The binder, a nanobody, covered two helical stretches and the adjoining loops of a muconolactone isomerase domain-containing protein from a Dehalococcoidia bacterium. This surface mixed small and hydrophobic side chains with polar and charged ones. All structures and binding effects were computed, not measured.

Target sequence: MASGASRRPYGSLPTSRPGVTGPERGVAGVLFSVRLVSRQPADLDAEAWQGVVAQQLAATKALRDEGKIKAIYRETGSGVLAIFDVTDAAEMDQILAGLPMGRYFSSVSANAIWDMGPALENA

Starting nanobody: EVQLVESGGGVVQPGGSLRLSCVASRITVSNSIMAWYRQTPGNQRDWLATIFLNGFASYADSVKGRFTVSRDNAKNTVYLQMNSLRPEDTALYYCRDRSGDYWGQGTLVTVSS

A model of the two together, with the target as the first chain:
């Protein structure tokens, strides 16, 4: 890799193509099917609970933008189902431990899954 | 009003190191999802790293192993330690509060021989 190239045609923000780029990796990850159910605790009033919900939504959006959440759904009458694409089970555990709603989940499941699509194509 | 003030940018040779700081006011960094981005002329802002409430950090592949995000709650500050800098790391670096969707003004890093 060559060093020494220091010229930048511009020192300020360009104007042509706005946006934020996150990684899309070709390196194989592990997919997890994650189900999360939460309930507002009795000792947290509605305003405080709304704050926790807002933080959870922000975390979820960040994880999706980063490519860690491939898909996410509300399961009507229950909770959330998300498909995660992570490096390994340890990363999956670290993400779950760090979610803002973590202490308020009444149910957490995370199951490793794999895409049967290619196998079906070869059947 | 929330303010995020980045500092620590400058000129450094390839292979060098810099530590960027983001001092926050009117939010608590330990209660916010904080992230670093960078932007080069003609391009979109690229996500680099996020630090979550519990201290878990995620990184873009392009900087993993070279950059480390951390925070000092007593100083209400988020850091980006940048090691093994390359000419392609030359950019304007931004701190972002993803919880409230606030951006700093940026600090310039130039990596040149």
């Amino acid at each position: 890799m060559a060093s020494g190239a220091s010229r930048r045609p511009y020192g300020s923000l360009p104007t042509s193509r706005p946006g934020v780029t996150g990684p899309e990796r070709g390196v194989a990850g592990v997919l997890f099917s994650v189900r999360l159910v939460s309930r507002q605790p009795a000792d947290l009033d509605a305003e405080a609970w709304q704050g926790v919900v807002a933080q959870q939504l922000a975390a979820t959006k960040a994880l999706r933008d980063e490519g860690k959440i491939k898909a996410i759904y509300r399961e009507t009458g229950s909770g959330v189902l998300a498909i995660f694409d992570v490096t390994d089970a340890a990363e999956m555990d670290q993400i779950l431990a760090g979610l803002p709603m973590g202490r308020y989940f009444s149910s957490v499941s995370a199951n490793a899954i794999w895409d049967m699509g290619p196998a079906l194509e070869n059947a | 009003e929330v303010q995020l003030v980045e500092s620590g940018g400058g000129v450094v040779q390839p292979g060098g190191s810099l530590r960027l700081s983001c001092v926050a006011s009117r939010i608590t960094v330990s209660n916010s999802i904080m992230a670093w981005y960078r932007q080069t002329p003609g391009n979109q802002r690229d996500w680099l790293a996020t630090i979550f409430l519990n201290g878990f950090a995620s990184y873009a592949d392009s900087v993993k192993g070279r950059f480390t995000v951390s925070r000092d709650n007593a100083k209400n500050t988020v850091y980006l330690q940048m090691n093994s800098l390359r000419p392609e790391d030359t950019a304007l670096y931004y701190c972002r509060d993803r919880s409230g969707d606030y951006w700093g003004q940026g600090t310039l890093v130039t990596v040149s021989s």

Residues were numbered sequentially along each chain, not by an antibody scheme. Each mutant was made from the best design so far, and its changes name binder residues.

The first mutant combined Thr50 to Ile with Phe56 to His, both in CDR2. Thr50 had hydrogen-bonded to target Glu66, and Phe56 had packed against target Gln94 and Ile95. With both changes in place, the target was predicted to be engaged far worse than by the starting design. No reliable pose emerged. Removing a hydroxyl and making a ring more polar could each have contributed.

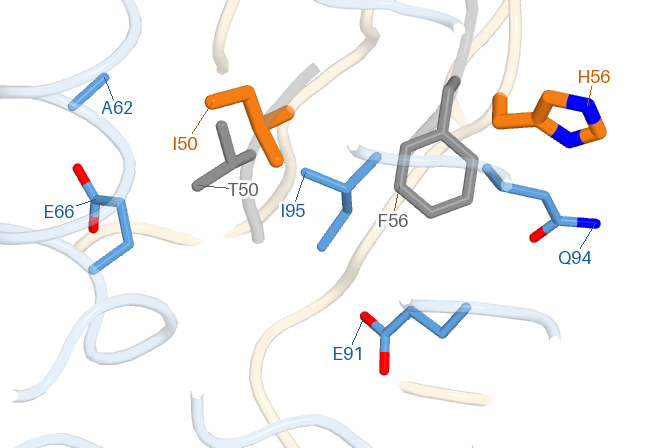
Thr50 to Ile and Phe56 to His near target Glu66, Gln94 and Ile95, with old side chains gray, new ones orange and target residues blue. In every panel, a dashed line is a polar contact in that particular model; the text counts only contacts that most of the models share.

Thr50 to Lys changed the same partner of target Glu66 on its own. Relative to the starting design, it greatly weakened the predicted association. The complex could not be modelled with confidence. Although lysine complements glutamate in charge, it was probably too long for this site.

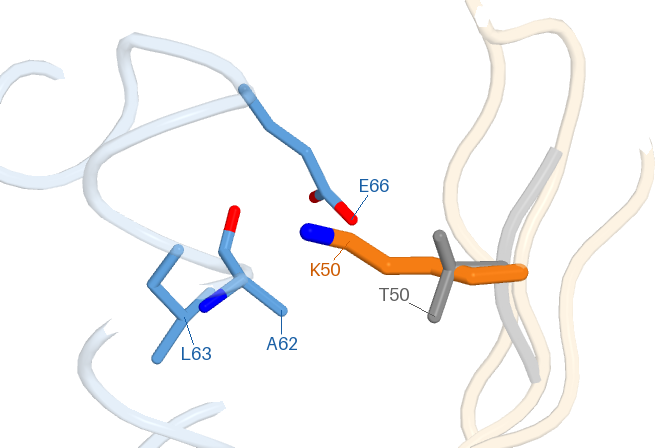
Thr50 to Lys, laid onto the parent's pose, near target Ala62, Leu63 and Glu66.

Thr50 to Ser and Phe56 to Trp again altered the contacts with target Glu66, Gln94 and Ile95. When this mutant was compared with the starting design, its predicted binding was judged worse. In a shifted pose, Ser50 kept the hydrogen bond but not the packing, while Trp56 additionally reached target Leu63 and Glu91. The wider reach of the ring brought no net benefit in this pairing.

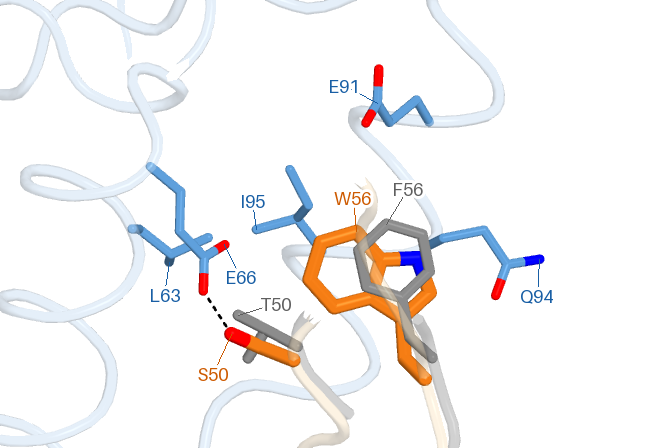
Thr50 to Ser and Phe56 to Trp near target Leu63, Glu66, Glu91, Gln94 and Ile95.

Asn31 to Thr in CDR1 was paired with Asn54 to Leu in CDR2. Asn31 had made a backbone hydrogen bond to target Gln55, and Asn54 had rested on target Gly98. The pair was predicted to reduce affinity sharply. No dependable pose was found, and the loss could not be assigned to either change.

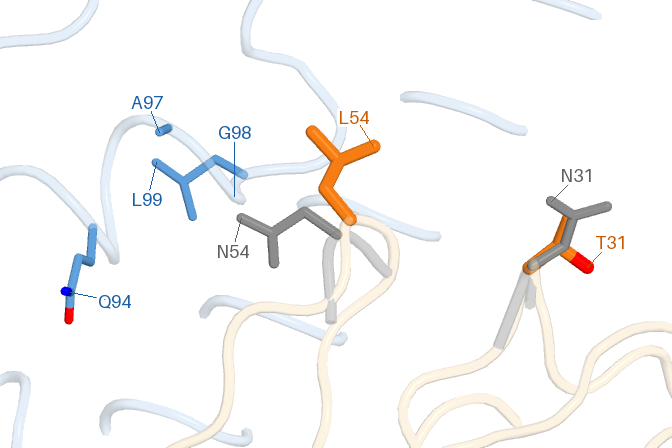
Asn31 to Thr and Asn54 to Leu, with target Gln94, Ala97, Gly98 and Leu99.

Asn54 to Lys, at the contact with target Gly98, came with Arg98 to Thr in CDR3. The arginine had packed on target Ala62 and Asp65 and formed a salt bridge with the latter, but lay near the like charge of target Lys61. The mutant was predicted to be a worse binder than the starting design. It adopted a different pose, in which Lys54 only grazed target Ala97 and Thr98 packed only on target Ala62. Relief of the repulsion apparently did not offset the other effects.

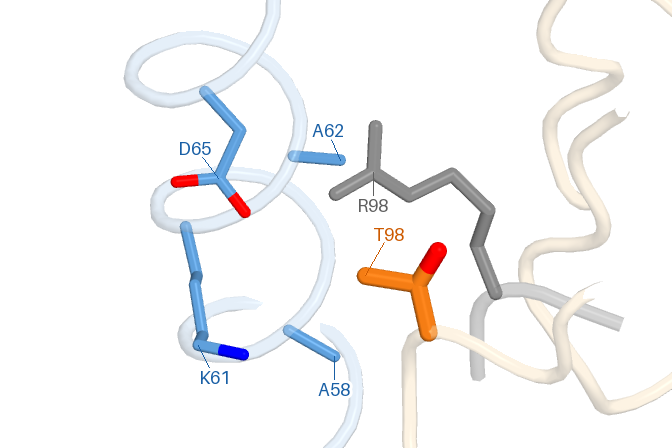
Arg98 to Thr near target Ala58, Lys61, Ala62 and Asp65.

Ser58 to Thr in CDR2 and Ser99 to Gly in CDR3 replaced serines that had hydrogen-bonded to target Glu66 and Gln55, respectively. With these changes, the target was predicted to be engaged far better, and the mutant became the best design so far. Thr58 kept its bond, and Gly99 bonded to target Gln55 through its backbone. As the pose shifted, binder Ile33 took over from Asn31 in making a backbone bond to target Gln55 and also packed on target Pro100. Binder Leu53 gained a backbone-to-backbone bond with target Gly98. Glycine may have allowed closer seating, although its effect was not isolated.

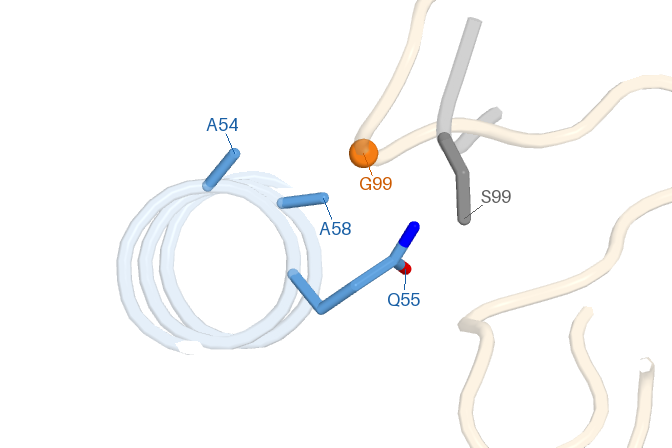
Ser99 to Gly near target Ala54, Gln55 and Ala58.

Asp97 to Pro changed a CDR3 residue that had hydrogen-bonded to target Gln55. Relative to the best design so far, it greatly weakened the predicted association. The binder could not be placed reliably. Proline lacks both the carboxylate and a backbone NH, and may also have distorted the loop.

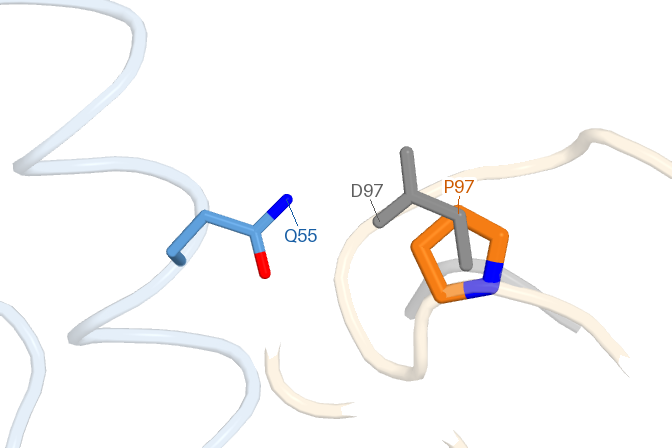
Asp97 to Pro, laid onto the parent's pose, near target Gln55.

Ser32 to Gly in CDR1 accompanied Phe52 to Ile in CDR2. Ser32 had only brushed target Gln55, whereas Phe52 had packed on target Ala59, Leu63 and Gly98. Against the best design so far, predicted binding was judged far worse. No credible pose was obtained. A looser CDR1 or a poor fit of the β-branched isoleucine could have been responsible.

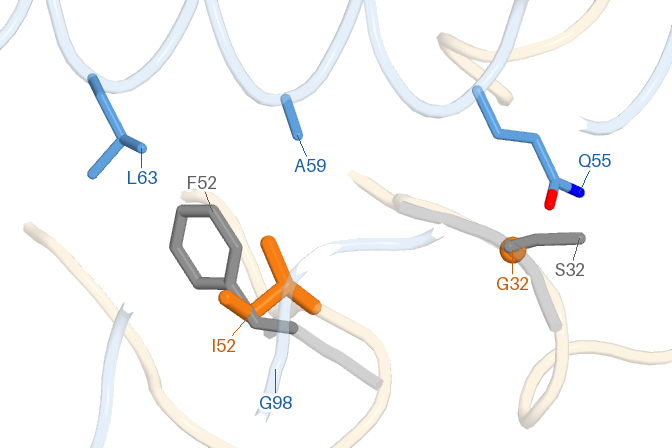
Ser32 to Gly and Phe52 to Ile near target Gln55, Ala59, Leu63 and Gly98.

Arg98 to Asp reversed the charge of a residue that still lay near target Lys61, packed on Ala62 and paired with Asp65. This change was predicted to enhance affinity and was carried forward. In a shifted pose, Asp98 packed on target Ala62 and made a backbone-to-backbone bond with target Ala59. Binder Tyr37 gained a hydrogen bond to target Glu66, binder Ile33 reached target Leu99, and the backbone bond to target Gln55 returned to binder Asn31. Binder Ile33 and Phe52 both lost contact with target Ala59. Charge alone did not explain the gain, since the salt bridge was lost and Asp98 lay near the like charge of target Glu66. The shorter side chain may have let the backbones meet.

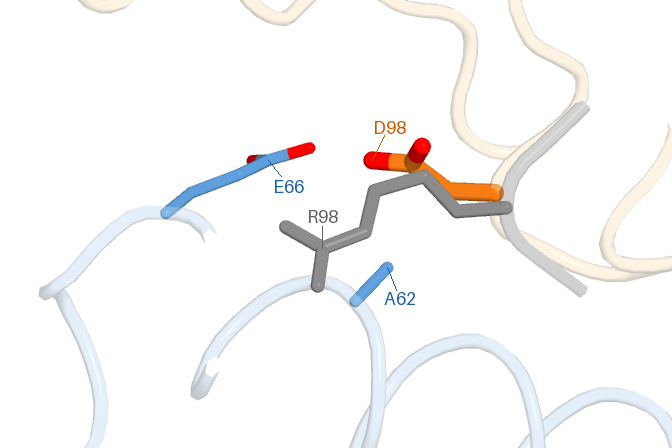
Arg98 to Asp near target Ala62 and Glu66, with the parent laid onto the mutant's pose.

Asn54 to Leu was next made alone. By this stage, Asn54 hydrogen-bonded to both the backbone and side chain of target Gln94 and packed on target Ala97 and Gly98. The mutant was predicted to be a far worse binder than the best design so far. Its pose was unresolved. Leucine is similar in size but cannot make those bonds, which suggested that the amide mattered.

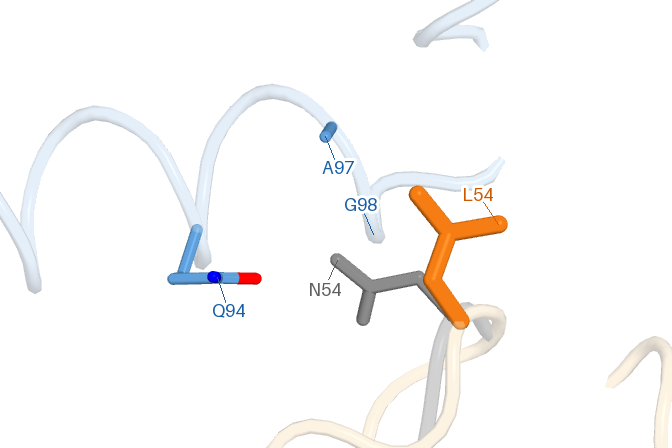
Asn54 to Leu, laid onto the parent's pose, near target Gln94, Ala97 and Gly98.

Phe56 to Leu was combined with Gly99 to Ser. The ring had covered target Glu91, Gln94 and Ile95, while the glycine had lightly touched target Ala54, Gln55, Ala58 and Ala59. With both changes in place, predicted engagement was far worse. The binder shifted, leaving Leu56 on target Gly98 alone and Ser99 without a stable contact. Binder Ile33 traded target Leu99 and Pro100 for Ala58, and among the bonds to target Glu66, binder Thr58 replaced Tyr37. Losing the broad ring or adding bulk at position 99 may have unseated the binder.

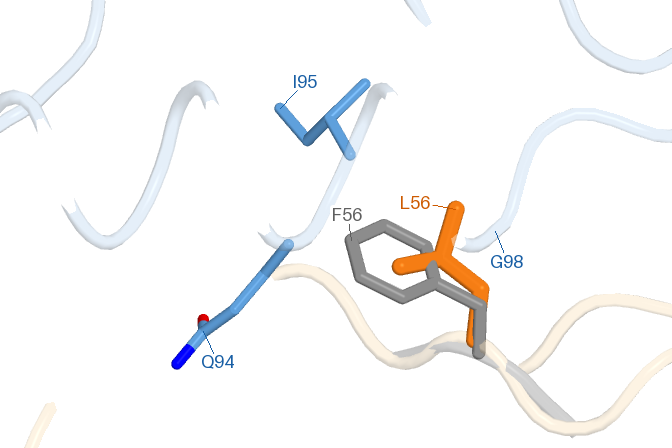
Phe56 to Leu near target Gln94, Ile95 and Gly98, with the parent laid onto the mutant's pose.

Ile33 to Tyr in CDR1 and Asp98 to Phe introduced two rings. Ile33 had packed on target Leu99 and Pro100, and Asp98 had contacted target Ala59 and Ala62. Relative to the best design so far, the pair greatly weakened the predicted association. No trustworthy complex was produced, possibly because one or both rings were too bulky.

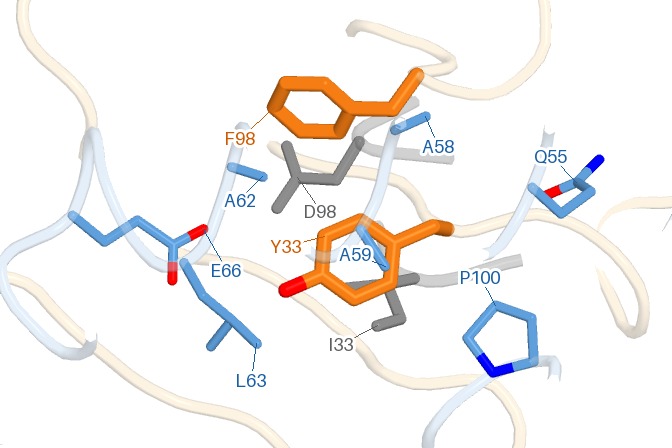
Ile33 to Tyr and Asp98 to Phe near target Gln55, Ala59, Ala62 and Pro100.

Asn54 to Gly removed the side chain that had bonded to target Gln94 and rested on Ala97 and Gly98. Against the best design so far, predicted binding was judged far worse. The pose was again uncertain. Since both glycine and leucine fared poorly here, the missing amide was a likelier cause than crowding.

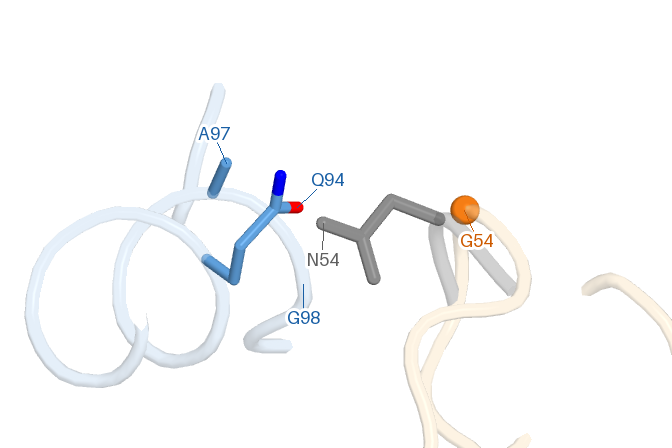
Asn54 to Gly, laid onto the parent's pose, near target Gln94, Ala97 and Gly98.

Leu53 to Ala in CDR2 was paired with Asp98 to Gly. Leu53 had packed on target Gly98 and bonded to its backbone, and Asp98 had bonded to the backbone of target Ala59 and packed on Ala62. Together the changes were predicted to reduce affinity greatly. In a shifted pose, Ala53 kept the bond without the packing, and the new glycine only skimmed target Ala58 and Ala62. Binder Gly99 gained a backbone bond with target Ala58, but binder Asn31 and Tyr37 lost their hydrogen bonds. The two truncations probably left too little packing.

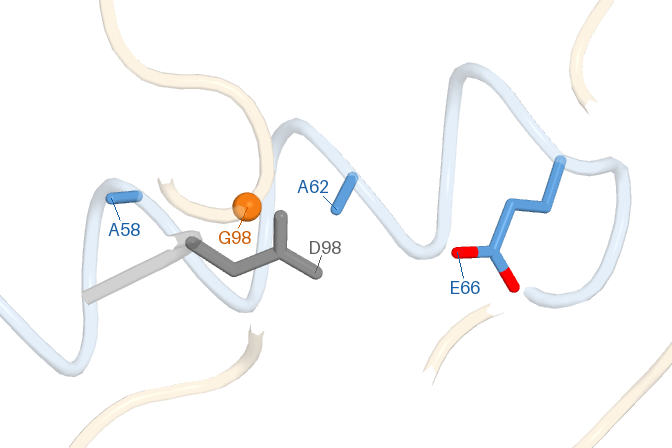
Asp98 to Gly near target Ala58, Ala62 and Glu66.

Ser32 to Gln, at a marginal contact with target Gln55, was combined with Asn54 to Leu, at the bonds to target Gln94. The mutant was predicted to be a far worse binder than the best design so far. It yielded no reliable pose. Leu54 alone had done the same, so little could be learned about Gln32.

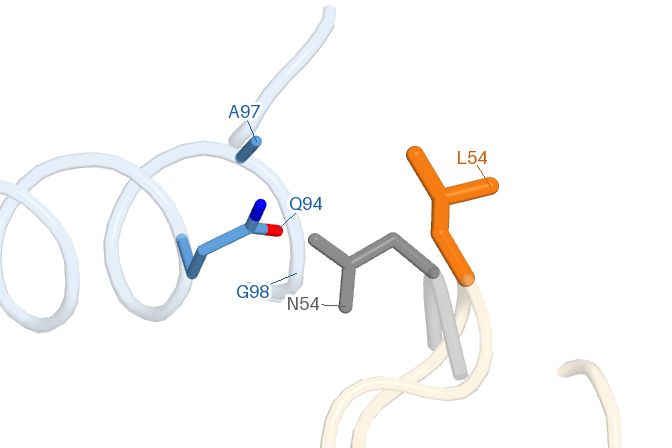
Asn54 to Leu, laid onto the parent's pose, beside target Gln94, Ala97 and Gly98.

Asn54 to Val and Phe56 to Asp altered two residues that together had covered target Glu91, Gln94, Ile95, Ala97 and Gly98. With these changes in place, the target was predicted to be engaged far worse. The binder could not be positioned with confidence. Valine lacks the amide, and aspartate would likely be unfavorable beside hydrophobic Ile95 and acidic Glu91 of the target.

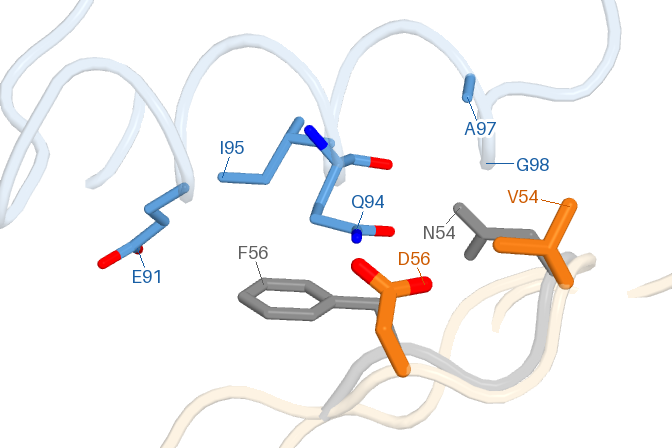
Asn54 to Val and Phe56 to Asp, laid onto the parent's pose, near target Glu91, Gln94, Ile95 and Gly98.

Phe52 to Leu was combined with Thr58 to Leu. Phe52 had packed on target Leu63, Ile95 and Gly98, while Thr58 by now packed only on target Lys68. Relative to the best design so far, the pair strengthened the predicted association and was kept. The pose shifted, with Leu52 on target Ala59 and Gly98 and Leu58 spanning target Ala62, Leu63, Glu66 and Lys68. Binder Ile33 left target Leu99, packed on Gln55 and Ala58, and again replaced Asn31 in the backbone bond to Gln55. Binder Tyr37 lost its bond to target Glu66. The leucines may have been complementary, with one covering target Leu63 as the other withdrew, but neither was tested alone.

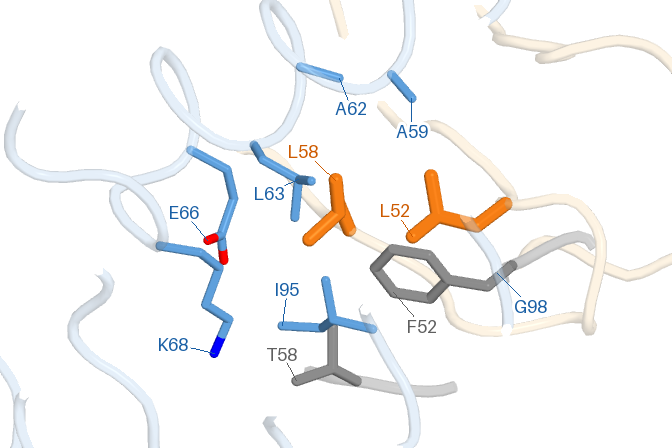
Phe52 to Leu and Thr58 to Leu near target Ala59, Ala62, Leu63, Glu66, Lys68 and Gly98.

This mutant was the best design overall, with a confidently modelled interface and far better predicted binding than the start. It carried Phe52 to Leu, Ser58 to Leu, Arg98 to Asp and Ser99 to Gly.

Final nanobody: EVQLVESGGGVVQPGGSLRLSCVASRITVSNSIMAWYRQTPGNQRDWLATILLNGFALYADSVKGRFTVSRDNAKNTVYLQMNSLRPEDTALYYCRDDGGDYWGQGTLVTVSS

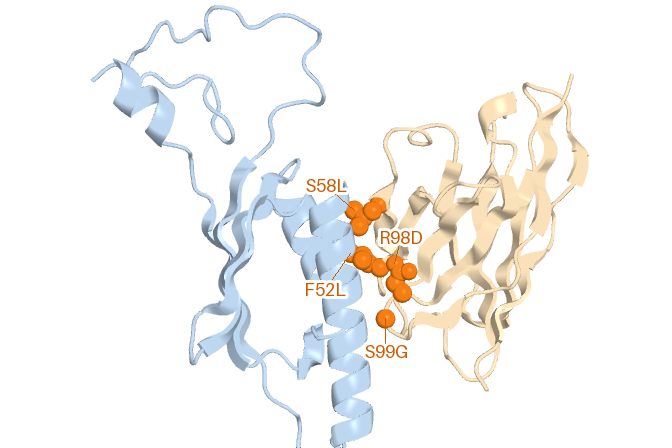
The final complex, with the target pale blue, the binder pale orange and side chains that differ from the start as orange spheres.

Overall, the predictions favored an interface carried mainly by CDR2. Binder Asn54 supplied an amide for target Gln94, and Phe56 laid a ring over target Glu91, Gln94 and Ile95. Leucines at binder positions 52 and 53 covered target Gly98, while Leu58 covered the patch around target Leu63 and the small Thr50 sat on target Ala62. Outside CDR2, binder Ile33 packed on target Ala58, Ala59 and Pro100 and, with Asp97, hydrogen-bonded to target Gln55. Framework Trp47 packed on target Glu66, and framework Lys64 formed a salt bridge with it. The predictions also favored the short Asp98 and Gly99 in CDR3, although neither was a prominent contact in the final pose.

The clearest changes to avoid, each predicted to be damaging on its own, were lysine at binder position 50, leucine or glycine at 54 and proline at 97. Replacing Phe56, placing rings at 33 and 98, and truncating 53 and 98 were also disfavored, but only on the evidence of paired changes.